Mutational analysis of a minibinder against a ribonucleotide reductase-activating protein

The target is the anaerobic ribonucleoside-triphosphate reductase-activating protein from Bacillales.

Target sequence: MRIMKIDTDATDNGNGIRTVIYVSGCTHYCEGCHNPSSWNVNNGIEYSISELIEIIEENPIADVTISGGDSLTIQYEETLMLVKEIKAKTNKNIWLYTGYVFEELPEHKKEIVHYLDVMIDGRFELSKKDLRVLFRGSSNQRIIDVQRSIIGDTTILWGRRW

Starting binder sequence: MRISEILARLREEPDRVMYVRIPEDYYLILRRDENGKNAVRAVKEEDVPPEKRDEAVDIEDEDGVDPSKISLREFVRRWGRRLVQ

Predicted complex (target, then binder):
Amino acid sequence: MRIMKIDTDATDNGNGIRTVIYVSGCTHYCEGCHNPSSWNVNNGIEYSISELIEIIEENPIADVTISGGDSLTIQYEETLMLVKEIKAKTNKNIWLYTGYVFEELPEHKKEIVHYLDVMIDGRFELSKKDLRVLFRGSSNQRIIDVQRSIIGDTTILWGRRW
Amino acid sequence: MRISEILARLREEPDRVMYVRIPEDYYLILRRDENGKNAVRAVKEEDVPPEKRDEAVDIEDEDGVDPSKISLREFVRRWGRRLVQ
């Protein structure tokens, strides 16, 4: 699958320490996008799934964040294969950024939610830019506890549980 | 605790969850998984319940290096692989 970059020790792209995989390709074309070069899938570099697993395992205390353009657009099938393999070979949790809205995810893309711990959903909206919100660029975006939302059959937001 | 003691305790008590203080106000959560390997996750102090902060152990000085006086990145580089055995 084609990848823009990989950051193995990020602290600002999800809870704890993350290996962040920036997947190339996006079809949302948000105004004021921070990374418009990621819209073209061909700007990424080709990696095999096994190469990505090796990189993910390089930082043994980091969990995984999938970001980039939008991995659920052009490279959905490859992203699905990747998250399946992460869950098969590691105990790492998976956070994923998408411009889709969780409740509006197309039917043929719903399989992936079963492999995600957290989804940060919603398009970046320049008019709602907010530097104060954790892990998000604009206040319309949500941090969703995916598994609790599936079990409860309703959208449940992620937060501290103590 | 020494790292070897932490690892031994996880092997002896497979249902045990250990909280370990590491640099820059992070904690490690360690447990033995169903495959007999250690699962390790880093969390910020603000995401750790107060009672678990009180139960957390400190890593003793290893090889002349005080883990509380190095960066998080250096900690991971020196000891990360040992903790996930």

All structures and changes in binding described here are computational predictions, and none has been checked by experiment.

Trial 1. The mutation A39V enlarges a residue on the binder's third strand that packs against target N91. The modelled interface is essentially unchanged, and the starting design remains the current lead. V39 keeps the same contact, so the added bulk seems to offer little. Elsewhere, binder Y26 reaches target T11, while binder L28 leaves target I61 and binder E46 loses its salt bridge to target R160.

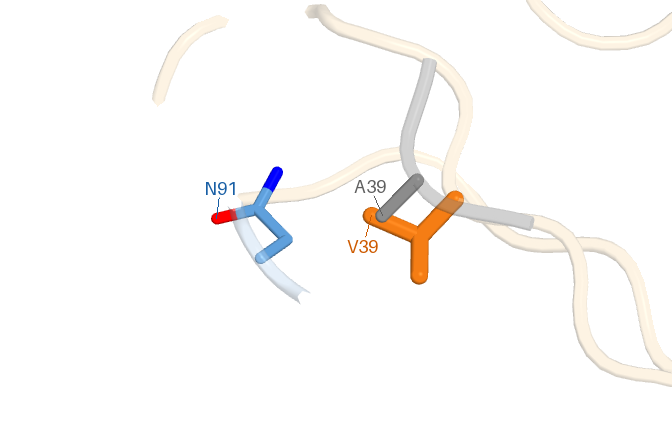
A39V beside target N91, with the old side chain in gray, the new one in orange and target residues in blue. Here and below, any dashes link polar atoms that lie close in one sampled model; only those that persist from model to model count as bonds in the text.

Trial 2. R73H and R81K replace arginines in the binder's third helix, which form a salt bridge with target D9 and a hydrogen bond to the backbone of target E58, respectively. The pair is computed to be neutral and is not kept. H73 only grazes D9, K81 lies marginally against target P60, and the binder's E46 salt bridge disappears. These polar links therefore appear dispensable.

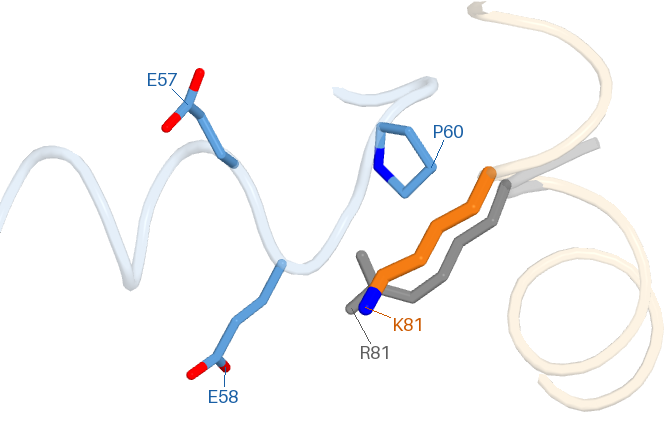
R81K with target E57, E58 and P60.

Trial 3. I6L alters a first-helix position with no stable target contact, and A39R replaces the alanine against target N91. The modelled interface deteriorates, and both are discarded. The variant cannot be placed reliably on the target, so no contacts explain the result, and neither mutation can be singled out.

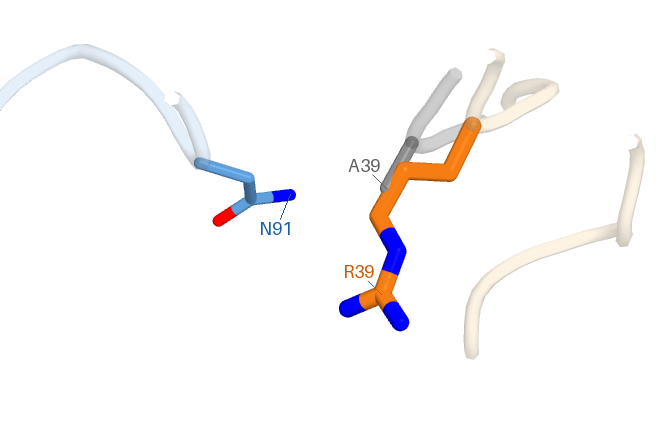
A39R near target N91.

Trial 4. A39G and V40P change neighboring third-strand residues that rest on target N91 and I61, respectively. The computed effect is negligible, leaving the current lead in place. G39 and P40 only brush target N91 and P60, while binder A42 gains contact with I61. Although glycine and proline usually suit strands poorly, this segment seems to tolerate them.

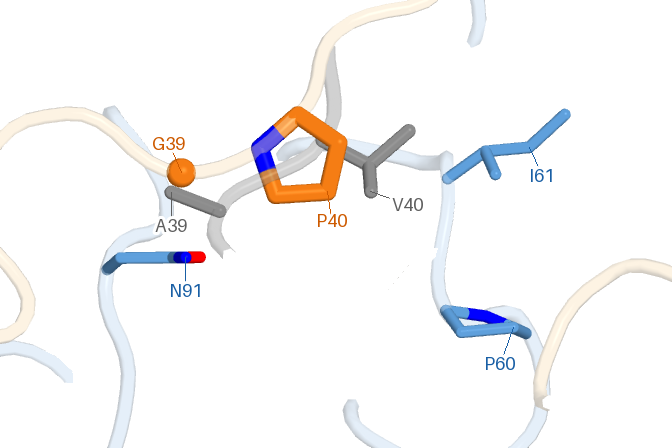
V40P and A39G with target P60, I61 and N91.

Trial 5. R41V and A42E lie further along the same strand. Binder R41 packs against target D63, forms a salt bridge with it and hydrogen-bonds to the backbone of target N91, while binder A42 touches target I17. The combination is computed to be strongly unfavorable and is rejected. No dependable pose emerges. Valine cannot make arginine's polar bonds, and glutamate may be too large and charged to sit beside I17, but either mutation could be responsible.

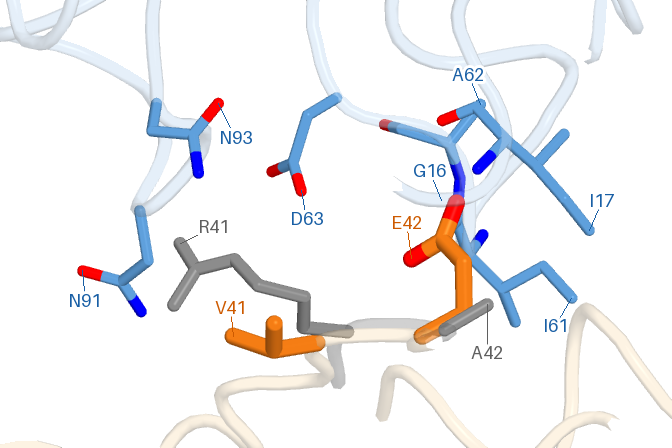
R41V and A42E overlaid on the earlier design's pose, with target G16, I17, I61, A62, D63, N91 and N93.

Trial 6. A42S adds a hydroxyl to the binder alanine that contacts target I17. The modelled interface improves greatly, and this variant becomes the current lead. S42 retains the packing and hydrogen-bonds to the backbones of target I17 and I61. Serine is probably small enough to fit while satisfying backbone groups that a methyl cannot. Binder D47 also gains a backbone hydrogen bond with target W162, while binder R41 loses its packing against target D63 but keeps the salt bridge.

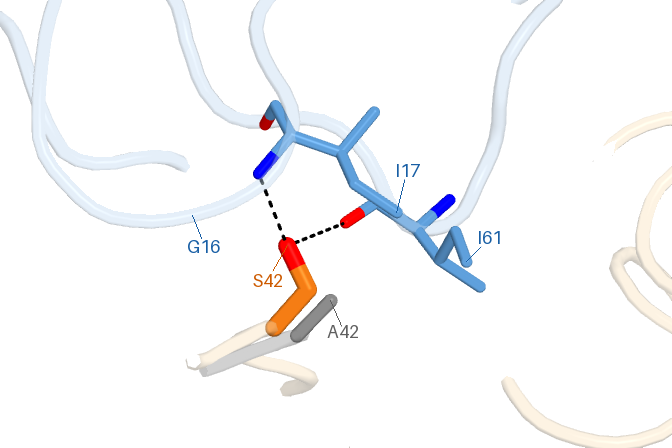
A42S with target G16, I17 and I61.

Trial 7. N38I and V40I on the third strand are combined with P49E in a loop and G80A in the third helix. Beforehand, N38 grazes target N91, V40 packs against target I61, P49 rests on target W162, and G80 lies just within reach of target P60 and I61. The set is computed to be favorable and is carried forward. I38 makes a backbone hydrogen bond to N91, I40 stays on I61, A80 packs against P60, and E49 scarcely meets W162. Among other shifts, binder Y26 and I29 reach target T11 and W162, while binder A39 leaves N91. Fuller nonpolar coverage of P60 and I61 is a plausible cause, although no mutation is isolated.

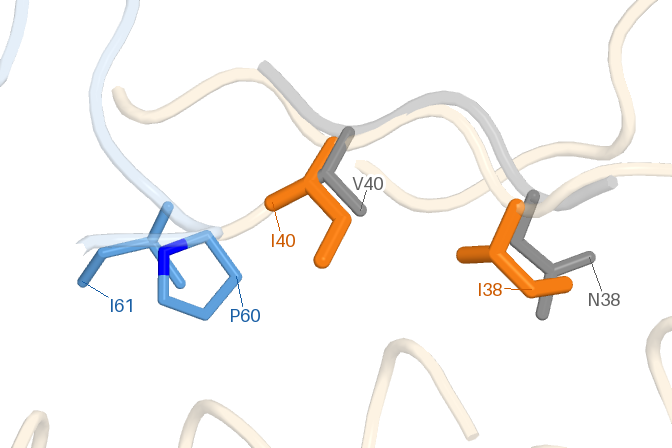
V40I and N38I with target P60 and I61.

Trial 8. L28Y and D33H on the second strand accompany I40Y and R41Q on the third. L28 and I40 both contact target I61, and D33 hydrogen-bonds to target N91. R41 bridges target D63 and the N91 backbone and also touches target W162. The modelled interface deteriorates sharply, so the current lead stands. The binding pose is too uncertain to interpret. The tyrosines may crowd I61 and glutamine lacks the charge to pair with D63, but these effects cannot be separated.

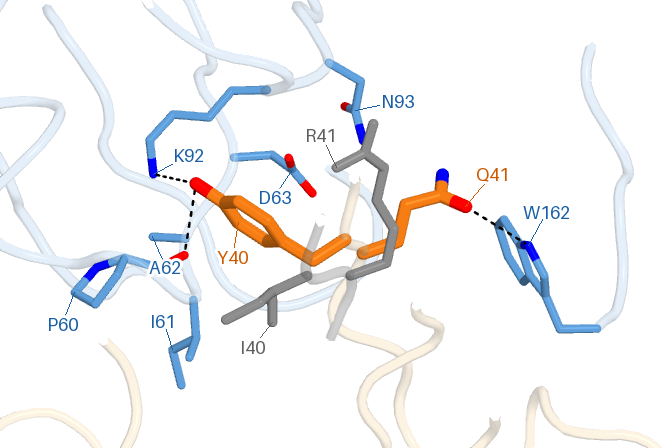
R41Q and I40Y with target P60, I61, A62, D63, K92, N93 and W162.

Trial 9. I40A shortens a binder side chain lying on target I61, and E49V replaces the loop glutamate that skims target W162. The modelled interface neither improves nor deteriorates, and the pair is set aside. A40 retains only faint contact with target P60, and binder I38 and R41 lose their hydrogen bonds to target N91. V49 packs against W162 and forms a backbone-to-backbone hydrogen bond with it, and binder Y19 touches W162 too. These gains may offset the losses.

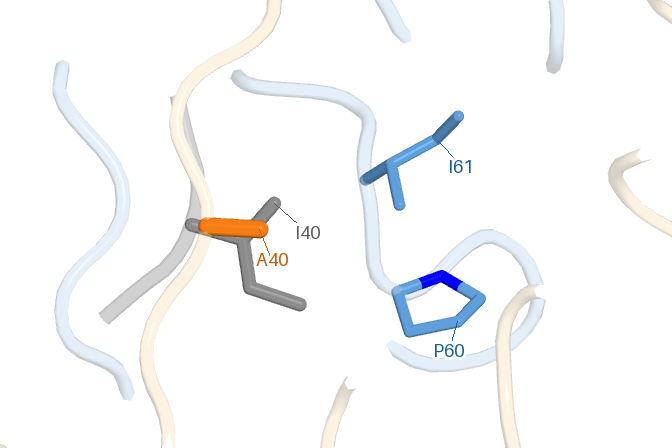
I40A with target P60 and I61.

Trial 10. Y26F removes the hydroxyl from a second-strand ring that covers target T11, G16 and I17. V76I lengthens a third-helix residue touching target N59 and I61. Together they are computed to be favorable, giving a new current lead. F26 covers the same residues, and I76 packs against I61 alone. Binder R73 gains packing with target D9, while binder I38 loses its bond to target N91 and binder R41 its packing on target D63. More hydrophobic side chains may suit the target's I17 and I61, but the contacts change too little to establish this or to credit either mutation.

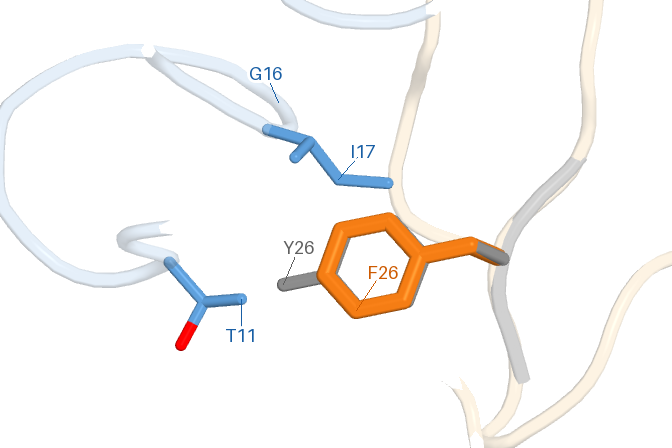
Y26F with target T11, G16 and I17.

Trial 11. D33F replaces the binder aspartate hydrogen-bonded to target N91, and D47S replaces a loop aspartate loosely touching target N15 and W162. This pair is computed to be highly unfavorable and is dropped. F33 packs against N91 without the hydrogen bond, and S47 makes only glancing contact with target N15, R160 and W162. Losing that bond is a likely contributor, although removing negative charge near R160 may also matter.

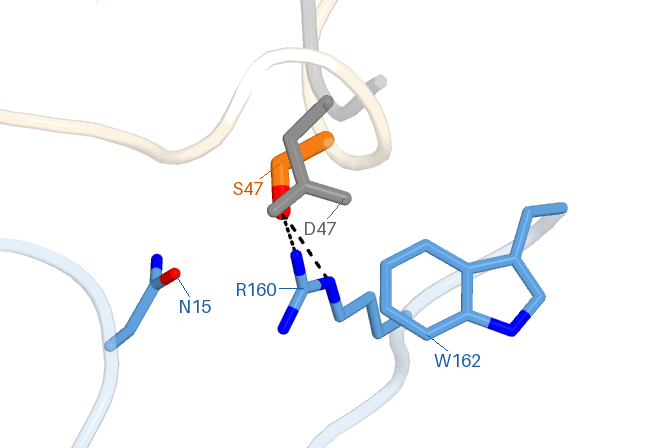
D47S with target N15, R160 and W162.

Trial 12. D54A removes a charge from the binder's second helix, at a position without persistent target contact. The modelled interface holds steady, and the mutation is not adopted. A54 is likewise out of contact, which probably explains the neutral result. Only the packing of binder R73 against target D9 is lost.

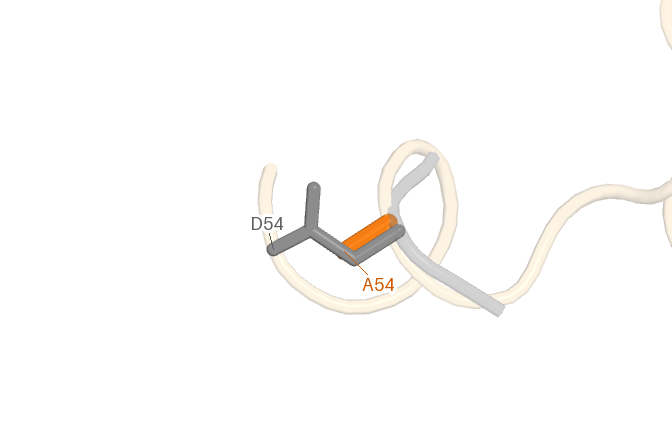
D54A, with no target residue near enough to be shown.

Trial 13. F26D, L28Y, D47N and R81N span the binder's second strand, a loop and the third helix. F26 covers target T11, G16 and I17, and L28 contacts target I61. D47 brushes target N15 and W162, while R81 bonds to the target's E58 backbone and packs against its P60. The modelled interface deteriorates severely, and none is retained. The variant has no trustworthy pose. Replacing the ring on a largely nonpolar patch with a charge is a plausible cause, but L28Y, also present in trial 8, and the other mutations remain candidates.

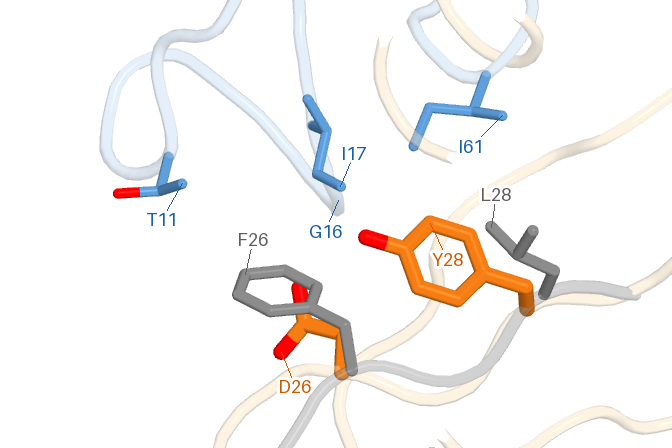
F26D and L28Y overlaid on the earlier design's pose, with target T11, G16, I17 and I61.

Trial 14. I40R puts a long, charged side chain in place of the binder isoleucine on target I61. It is computed to be unfavorable, and I40 stays. R40 still touches I61 and hydrogen-bonds to target N91 and the target's P60 backbone, while binder I38 regains its bond to N91. However, the new charge lies close to target K92, and binder S42 loses its hydrogen bond to I61. Repulsion and the disturbed serine probably outweigh the added bonds.

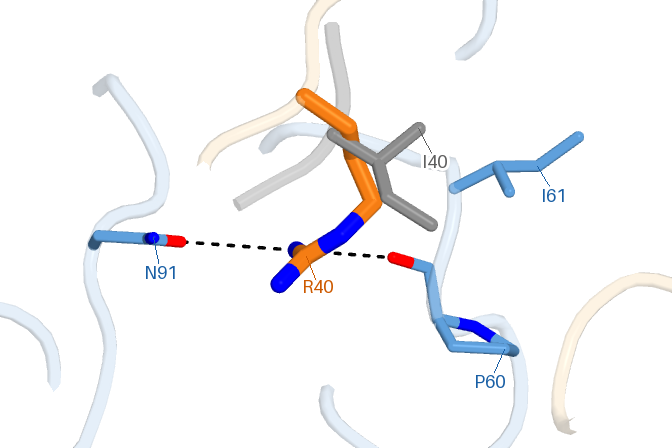
I40R with target P60, I61 and N91.

Trial 15. I29F on the second strand and E46Q in a loop alter binder residues that lack steady target contacts in the current lead. No appreciable change is computed, and neither is carried forward. F29 packs against target W162, and Q46 grazes target R160 and R161. Binder E49 and K52 also engage W162, and binder I38 bonds to target N91. Extra contact with the target's C-terminal end thus appears to bring little, perhaps because it is mobile.

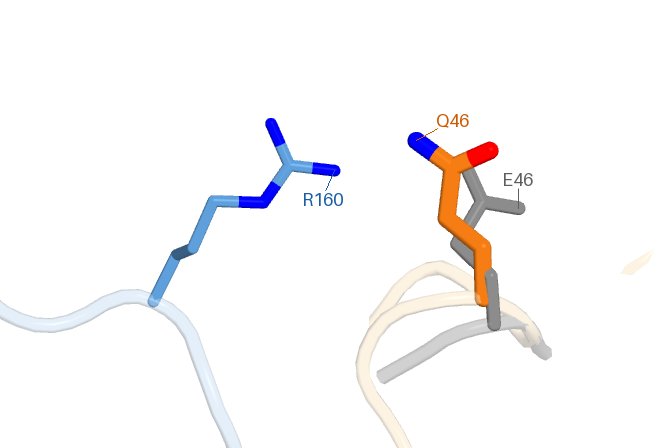
E46Q near target R160.

Trial 16. A39R, again replacing the alanine against target N91, is paired with W79F at a third-helix position without stable target contact. The modelled interface improves, and both mutations enter the current lead. R39 packs against N91, while F79 stays off the target. Binder I38 recovers its backbone bond to N91, and binder F75 and I76 gain contact with target I61 and N59, respectively, although binder R73 no longer packs against target D9. The smaller ring may let the helix settle closer, but neither mutation is isolated. The contrast with trial 3 suggests that the outcome with A39R depends on the accompanying sequence.

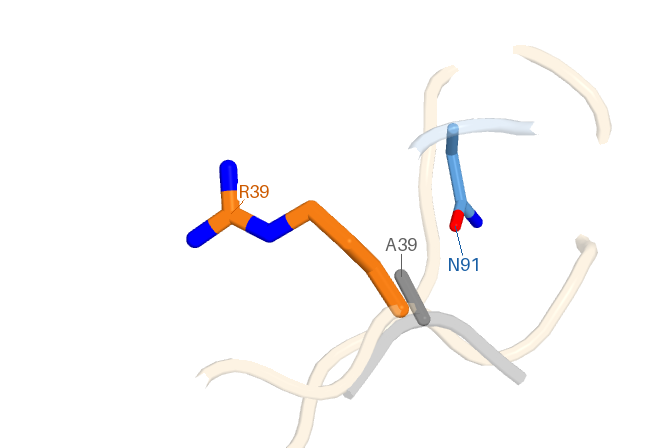
A39R beside target N91.

The best design overall comes from trial 16 and carries Y26F, N38I, A39R, V40I, A42S, P49E, V76I, W79F and G80A. Its interface is predicted with confidence and is computed to be far more favorable than that of the starting design.

Final binder sequence: MRISEILARLREEPDRVMYVRIPEDFYLILRRDENGKIRIRSVKEEDVEPEKRDEAVDIEDEDGVDPSKISLREFIRRFARRLVQ

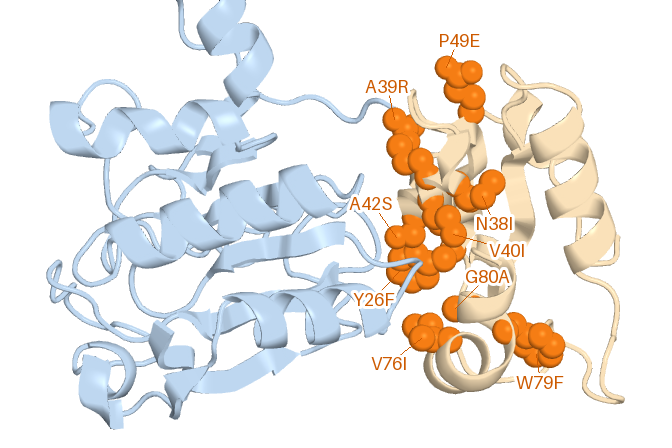
The final complex, with the target in pale blue, the binder in pale orange and side chains that differ from the start as orange spheres.

Against this target, the predictions favor nonpolar coverage of I17, P60 and I61 around a small hydrogen-bonding residue. The clearest preference is for serine at binder position 42, which reaches the I17 and I61 backbones. Around it, binder F26 and L72 cover I17, binder L28, I40, F75 and I76 surround I61, and binder A80 and V84 rest on P60. The predictions also favor keeping binder R41 paired with target D63 and binder D33 bonded to target N91, although the evidence for both comes from combined mutations. Binder position 39 accepts varied side chains, while the salt bridges to target D9 and R160 and added packing on target W162 appear secondary. Arginine at binder position 40, near target K92, is computed to be unfavorable. Acidic residues at binder positions 26 and 42 and tyrosines at 28 and 40 are also best avoided, though they appear only within strongly unfavorable combinations.